Designing a nanobody against a Telluria group response regulator

A phenylalanine sits on a helix of our target, a response regulator from the Telluria group. The site it belongs to also takes in a loop, a short strand and a second helix, and we follow a nanobody as it is edited against this surface.

The target: METKSPWIAVVDDDAAICRALVRLLRSAGLSARAFPGGAAFLQAISEQHPCCVILDVHMPELTGLDVQARLATLAPEMGVILISGHPKPQEQFRALHQLPLAYLQKPVNDQLLLDAIAQVYPQGLLS

The starting nanobody: DVQLQASGGGSVQAGGSLRLSCVASQNLSENVQMGWYRQVPGSQRERVALIIGEYSDLAGSVEGRFTISRDNAKNSIYLQMNNLKPEDSAVYYCRAGKNRLYWGQGTQVTVSS

In silico complex, binder last:
Amino acid sequence: METKSPWIAVVDDDAAICRALVRLLRSAGLSARAFPGGAAFLQAISEQHPCCVILDVHMPELTGLDVQARLATLAPEMGVILISGHPKPQEQFRALHQLPLAYLQKPVNDQLLLDAIAQVYPQGLLS
Amino acid sequence: DVQLQASGGGSVQAGGSLRLSCVASQNLSENVQMGWYRQVPGSQRERVALIIGEYSDLAGSVEGRFTISRDNAKNSIYLQMNNLKPEDSAVYYCRAGKNRLYWGQGTQVTVSS
Repeated sequence: METKSPWIAVVDDDAAICRALVRLLRSAGLSARAFPGGAAFLQAISEQHPCCVILDVHMPELTGLDVQARLATLAPEMGVILISGHPKPQEQFRALHQLPLAYLQKPVNDQLLLDAIAQVYPQGLLS
Repeated sequence: DVQLQASGGGSVQAGGSLRLSCVASQNLSENVQMGWYRQVPGSQRERVALIIGEYSDLAGSVEGRFTISRDNAKNSIYLQMNNLKPEDSAVYYCRAGKNRLYWGQGTQVTVSS
């Protein structure tokens, strides 16, 4: 099927977080897929890009900031929402070539995540 | 659906100042990127200033002359433009995220020599 359905990627090395976020997104009617790290995610998107990626900053090997830097070249139109345990996550943005569309502090609140997605991709863009 | 309304444009002589305002139709989280872009007819819109949380980033061409700020209580962001130059003349737009539907109508800034 060549129909390009929008979908959201979740990239986090914590499998419990991946499961929880995918479940939340699907319960809200959104198509979502999880990846256990940046390398697996970057390999998968060579074939099809998600419209948006929810991206953990602190991962082994490739951090979320490393992944976002690669995305600025590979897929600049992809929306990035960062999730981070840092108390002031915006302080990590200085090293980025391209700012994320939104950020959330861990632990991720369900309603705050859905609100952020709606604010960056309002009605109709992801369904 | 969020709508954004930019205002505060006008005509000013070089060296002058203007303050642009952008009001959102409903509450926007400070954790969502907002910003100002500008467009001269026949050109692509170019980034002028972005703000997310307490962090702001200004295009090199306006650094030191423009300042972006946010007032969460009024669902607004502002662009203070000082020491204006003729090359700053453009229609200025505000934007939330990457959604092109929220560009709004923009506000014209005209700087004469």

All structures and binding outcomes here are computed predictions, not assay measurements. Numbering is sequential along each chain, with no antibody scheme.

That phenylalanine is Phe93, and the binder's Ile52 and Tyr55, in CDR2, start out against it. In CDR1, Asn31 and Gln33 pair their backbones with target Tyr103 and Leu101. Each mutant is made from the best design so far, the incumbent, and compared with it.

We begin with E54F in CDR2, a poorer predicted binder. Glu54 has no steady partner, yet with phenylalanine there the nanobody cannot be placed confidently. The contacts do not explain why.

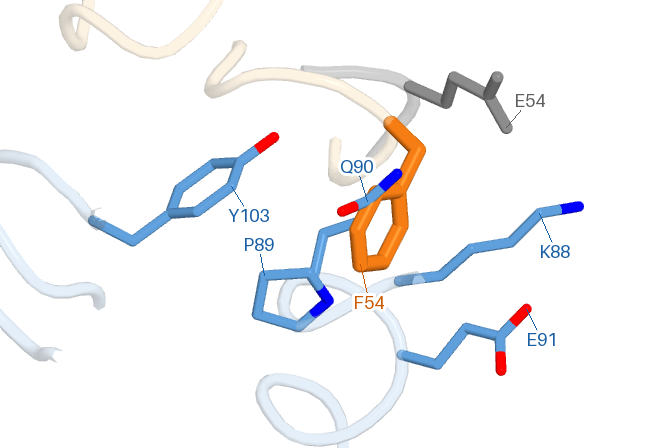
E54F near target Lys88 and Gln90, with the old side chain gray, the new one orange and target residues blue. In every panel, a dashed line is a polar contact in that particular model; the discussion ignores those that don't recur across predictions.

Next door, Y55Q is disfavored by the calculation. Tyr55 lies against target Gln90, Phe93, Arg94 and Leu99, while the mutant has no reliable pose. A flexible amide probably cannot replace the broad face of a ring.

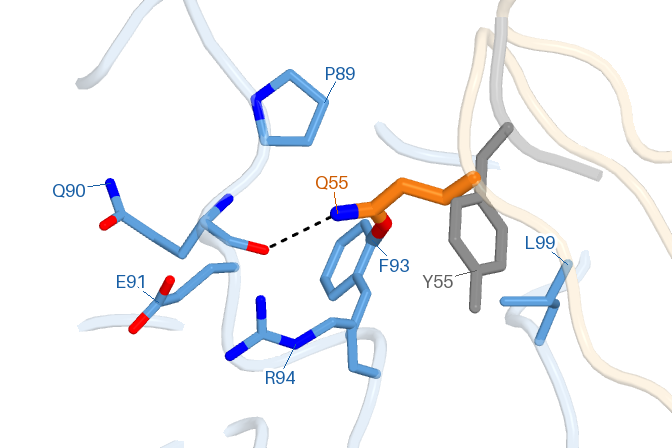
Y55Q beside target Phe93, Arg94 and Leu99.

In CDR1, Q33M is predicted to bind more weakly. Besides pairing with target Leu101, Gln33 hydrogen-bonds to the backbone of Pro100. Methionine's side chain cannot donate that bond, which may be why the pose becomes uncertain.

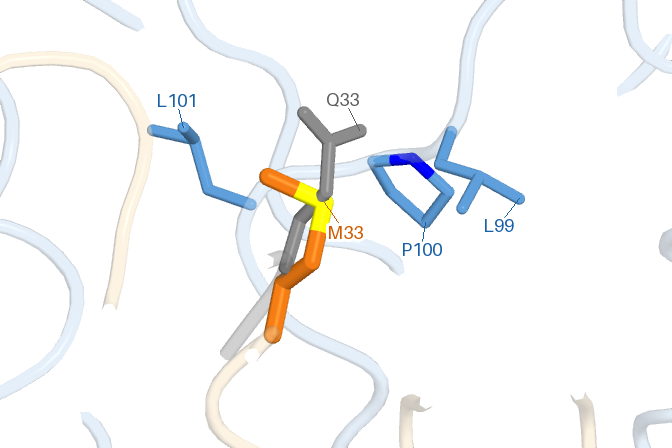
Q33M with target Leu99, Pro100 and Leu101.

V32P in CDR1 with K98I in CDR3 is computed to be unfavorable. Val32 rests on target Gln119 and Val120, and Lys98 bonds to the backbone of target Pro76. Proline constrains the backbone and isoleucine lacks the amine, so either could account for the unreliable placement that follows.

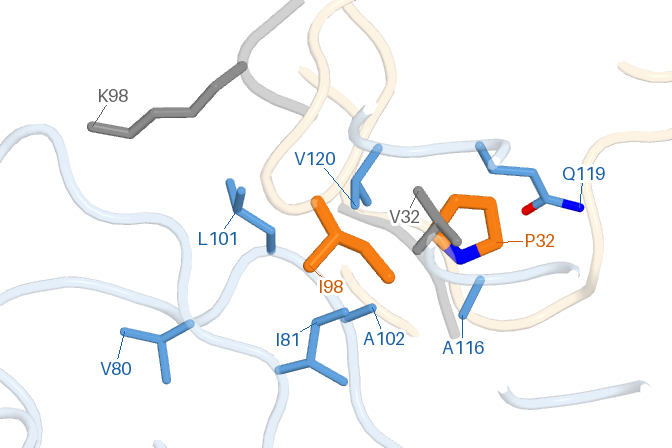
V32P and K98I near target Leu101, Gln119 and Val120.

V32I with I52L gives a better predicted binder, our new incumbent. The nanobody shifts: Ile32 meets target Ala116 and Gln119, leaving Val120, while Leu52 keeps target Phe93 and Pro100 but gives up Ala102 and Tyr103. Binder Ser29 also loses its hydrogen bond to Gln119. The reshaped nonpolar side chains may fit better, but we cannot credit either alone.

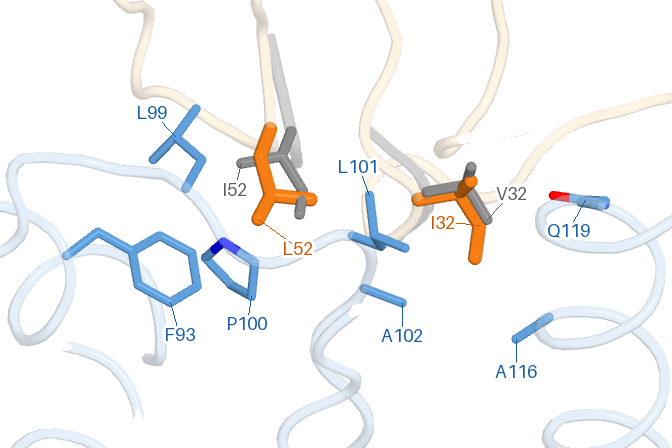
V32I and I52L among target Phe93, Pro100, Ala116 and Gln119.

D57E in CDR2 with R100N in CDR3 is predicted to be tolerated, with no gain, so the incumbent stays. Asp57 only grazes target His97, whereas Glu57 reaches Leu99 and bonds to its backbone. Meanwhile Asn100 gives up arginine's salt bridge to target Glu77. The two effects may cancel.

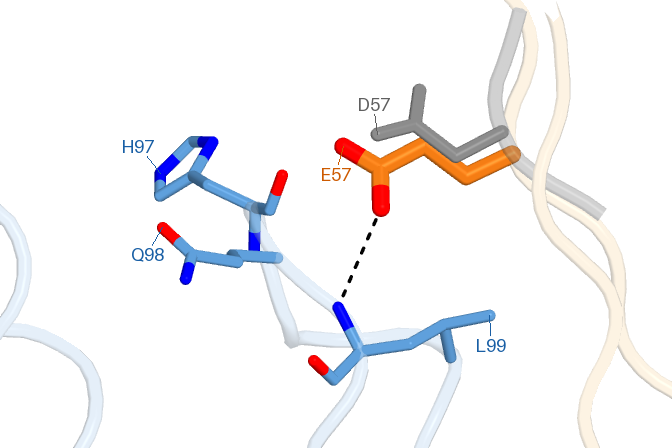
D57E beside target His97, Gln98 and Leu99.

E54D leaves predicted binding about the same and is not kept. Glu54 now brushes target Gln90, while aspartate forms a salt bridge with Lys88. Such a bridge may be worth little when water competes for both charges.

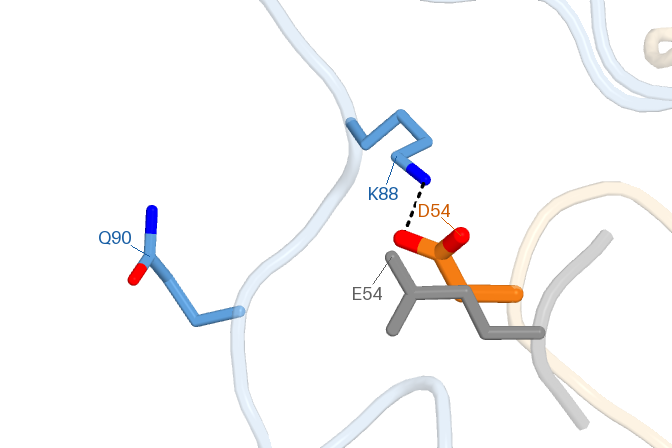
E54D with target Lys88 and Gln90.

N99Y, in CDR3, is predicted to bind far more tightly and becomes the incumbent. Asn99 hardly reaches target Gln119, but tyrosine settles on Leu112. Its binder neighbors join in, Arg100 bonding through its backbone to target Asp115 and Leu101 leaning on target Gln119. The ring plausibly covers a nonpolar patch and seats the loop along this helix.

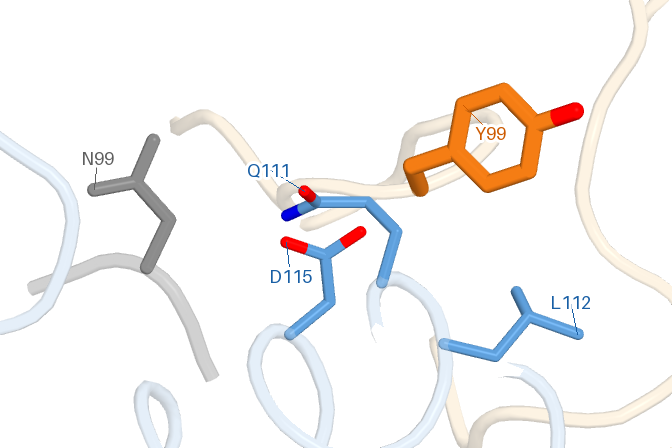
N99Y beside target Gln111, Leu112 and Asp115.

The pair N31P and Q33E is strongly disfavored by the calculation. Both original residues make backbone pairs with the target, and the mutant finds no dependable pose. Proline lacks a backbone amide hydrogen, and glutamate would offer a negative charge to the carbonyl of target Pro100. Either could be responsible.

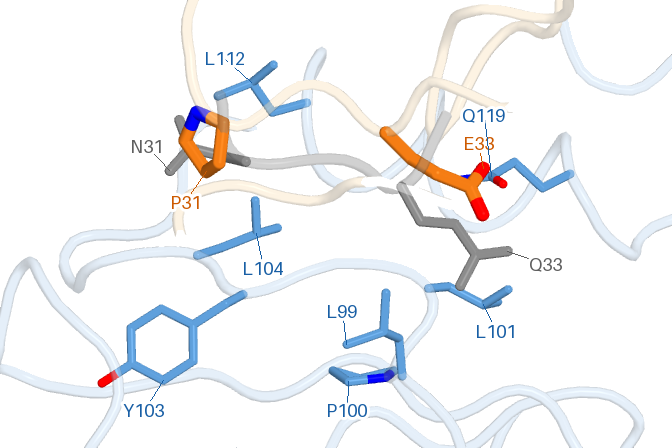
N31P and Q33E near target Pro100, Leu101 and Tyr103.

With D57N, the prediction is essentially unchanged, and we keep aspartate. Both residues lie against target Leu99. Asn57 adds a hydrogen bond to the target backbone at His97, and binder Gln33 adds one at Leu99, but Arg100 loses its bond to target Asp115, perhaps an even trade.

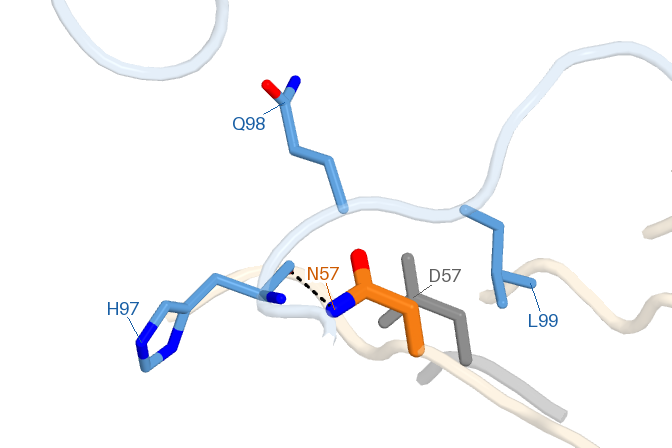
D57N with target His97, Gln98 and Leu99.

I32Y makes a far poorer predicted binder. Ile32 lightly touches target Leu101, Ala102, Leu112, Ala116 and Gln119, between strand and helix. With tyrosine, no trustworthy pose emerges, suggesting that this space takes valine or isoleucine but is too small for a large ring.

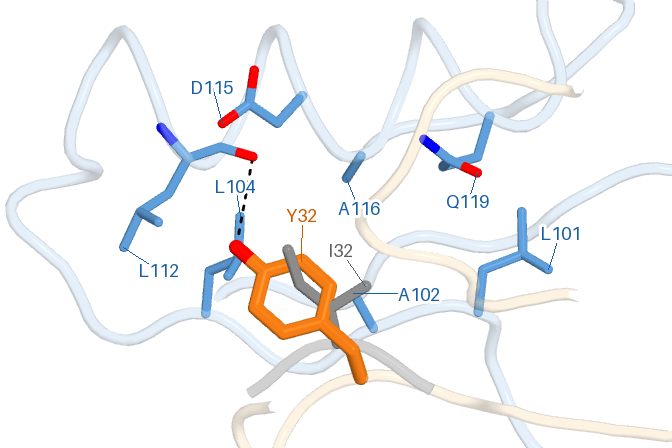
I32Y among target Ala102, Leu112, Ala116 and Gln119.

N31W is predicted to be severely damaging. Asn31 holds the backbone of target Tyr103 through both its main chain and its side chain, and the mutant's placement is uncertain. A bulky indole probably cannot reproduce that close arrangement.

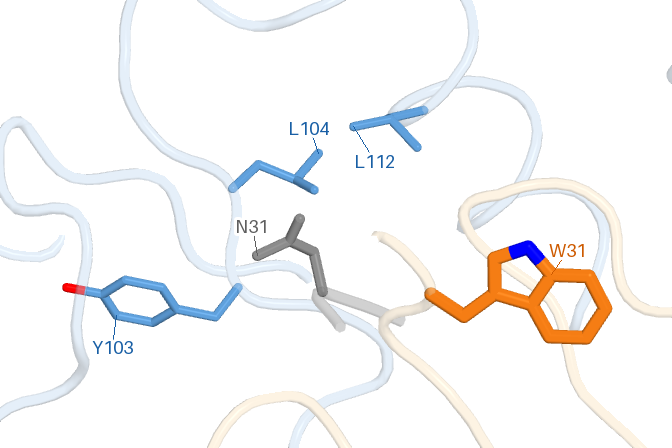
N31W near target Tyr103, Leu104 and Leu112.

Together, Y55F and Y99T are computed to be highly unfavorable. In a shifted pose, Phe55 keeps target Pro89 and Arg94 but loses Phe93. Thr99 meets target Tyr121 instead of Leu112, and its CDR3 neighbors let go of Asp115 and Gln119. Losing the ring at 99 is a tempting explanation, but the edits are not separated here.

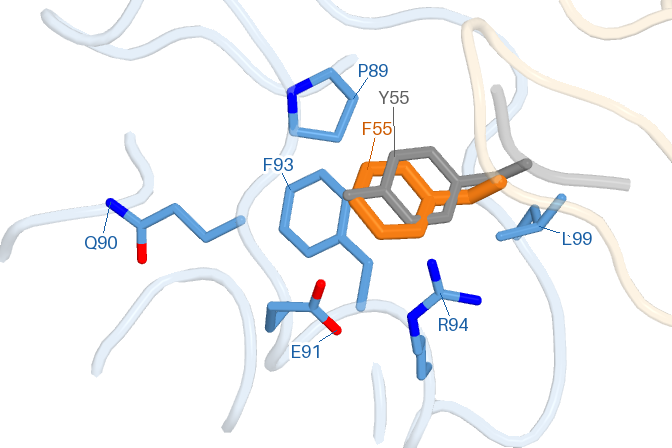
Y55F beside target Pro89, Phe93 and Arg94.

G53L, in CDR2, is favored by the calculation and carried forward. Glycine has no steady contact, while leucine reaches target Pro89 and Tyr103, apparently filling unused space by their rings. Elsewhere, binder Ile32 gains target Leu112 and Gln33 bonds to the backbone of target Leu99, though Leu52 leaves Phe93.

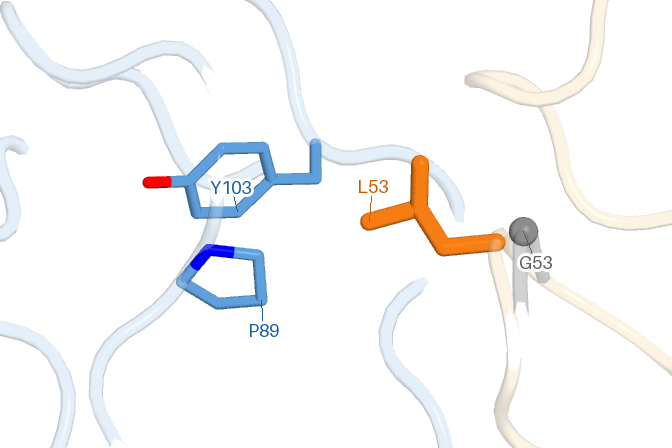
G53L with target Pro89 and Tyr103.

Back in CDR1, L28I is predicted to bind more weakly. Neither side chain has a lasting contact in this pose, yet CDR3 loses its contacts with target Gln111, Asp115 and Gln119. The effect seems indirect, and nothing at position 28 explains it.

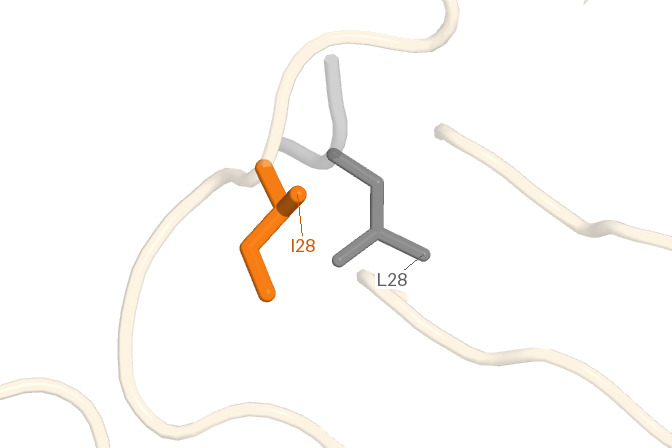
L28I, with no target residue close enough to draw.

The calculation disfavors Y99R. Tyr99 covers target Gln111 and Leu112, whereas arginine moves to Leu114 and bonds through its backbone to Asp115, a bond that binder Arg100 loses. Binder Arg95 picks up target Gln119, but the new contacts apparently do not make up for the ring.

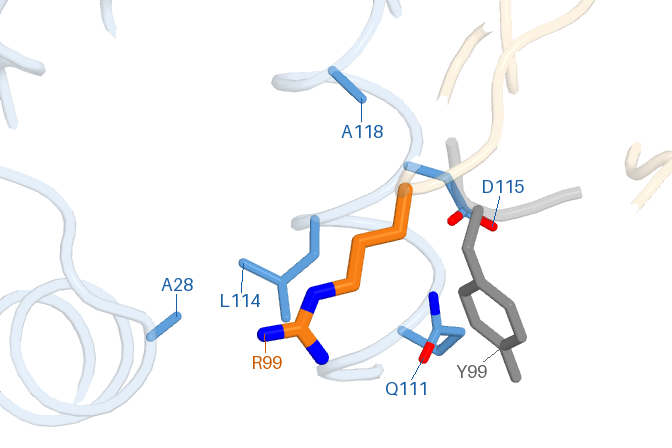
Y99R near target Gln111, Leu114 and Asp115.

E54D, tried on the present incumbent, is computed to be neutral and is not adopted. This time neither acid holds on to the target, so the earlier salt bridge to Lys88 looks incidental.

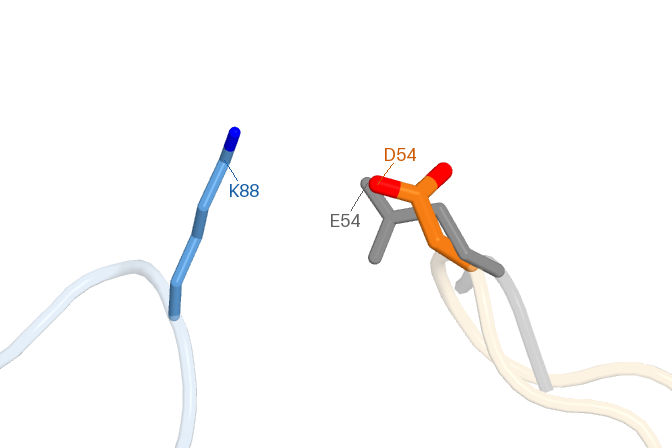
E54D near target Lys88.

Q33P is a much poorer predicted binder. Gln33 bonds to the target backbone at Leu99, Pro100 and Leu101, while proline merely rests against the first two. The nanobody shifts, and despite new contacts elsewhere, its Ile32 and Leu52 lose their packing. Proline has no hydrogen to donate, which probably undoes the alignment.

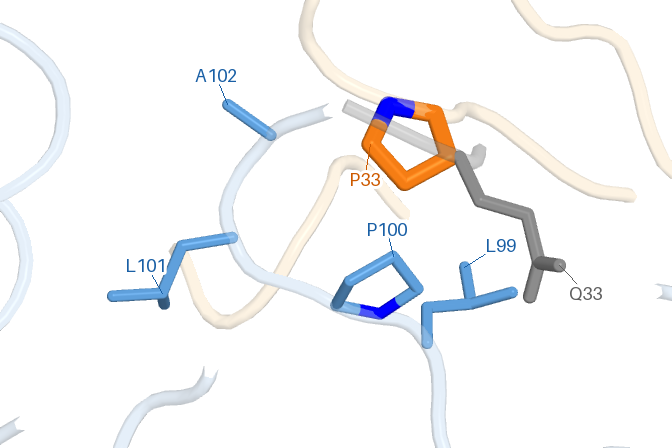
Q33P with target Leu99, Pro100 and Leu101.

K98G with L101G, both in CDR3, is predicted to be damaging. Lys98 only skims target Leu112, and Gly98 is similarly peripheral, but binder Leu101 has a contact with target Gln119 that glycine loses. The pose moves, and contacts with target Gln111 and Asp115 go too. Lost packing, a floppier loop or both may be the cause.

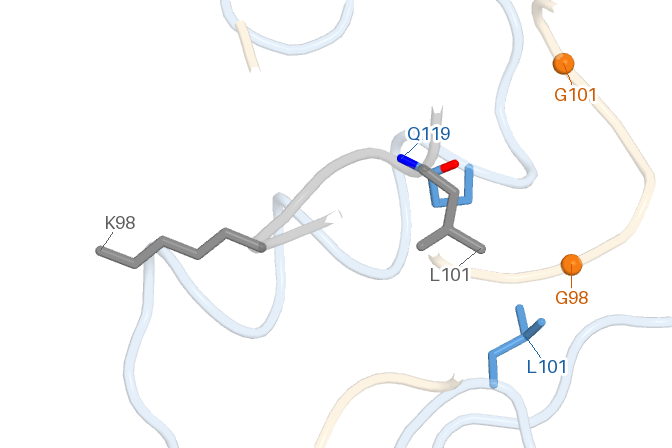
Binder edits K98G and L101G near target Leu101 and Gln119.

The best design overall carries V32I, I52L, G53L and N99Y. It is a far better predicted binder than the start, with a confidently modelled interface.

Its sequence: DVQLQASGGGSVQAGGSLRLSCVASQNLSENIQMGWYRQVPGSQRERVALILLEYSDLAGSVEGRFTISRDNAKNSIYLQMNNLKPEDSAVYYCRAGKYRLYWGQGTQVTVSS

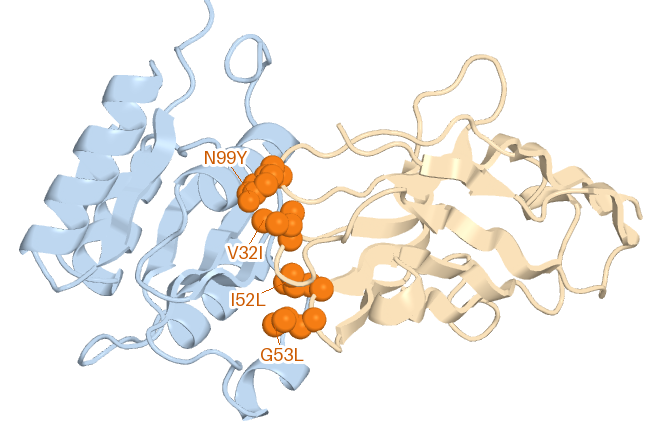
The final complex, with the target pale blue, the binder pale orange and side chains that differ from the start as orange spheres.

So what does this target want? The predictions favor a CDR1 that pairs with the target backbone at Leu101 and Tyr103, with the amides of Asn31 and Gln33 adding hydrogen bonds and a modest branched side chain at 32 between them. In CDR2, they favor leucines at 52 and 53 over target Pro100, Ala102, Pro89 and Tyr103, and tyrosine at 55 against Phe93 and Arg94. In CDR3, they favor tyrosine at 99 on target Gln111 and Leu112, supported by the binder's Arg100 backbone and Leu101 side chain.

The calculation discourages proline at binder positions 31 to 33, large rings at 31, 32 or 54, replacing the rings at 55 or 99, and a pair of added glycines in CDR3. Even Leu28, with no steady contact in the final pose, is preferred to isoleucine, while extra polar contacts from 54 and 57 bring no predicted gain.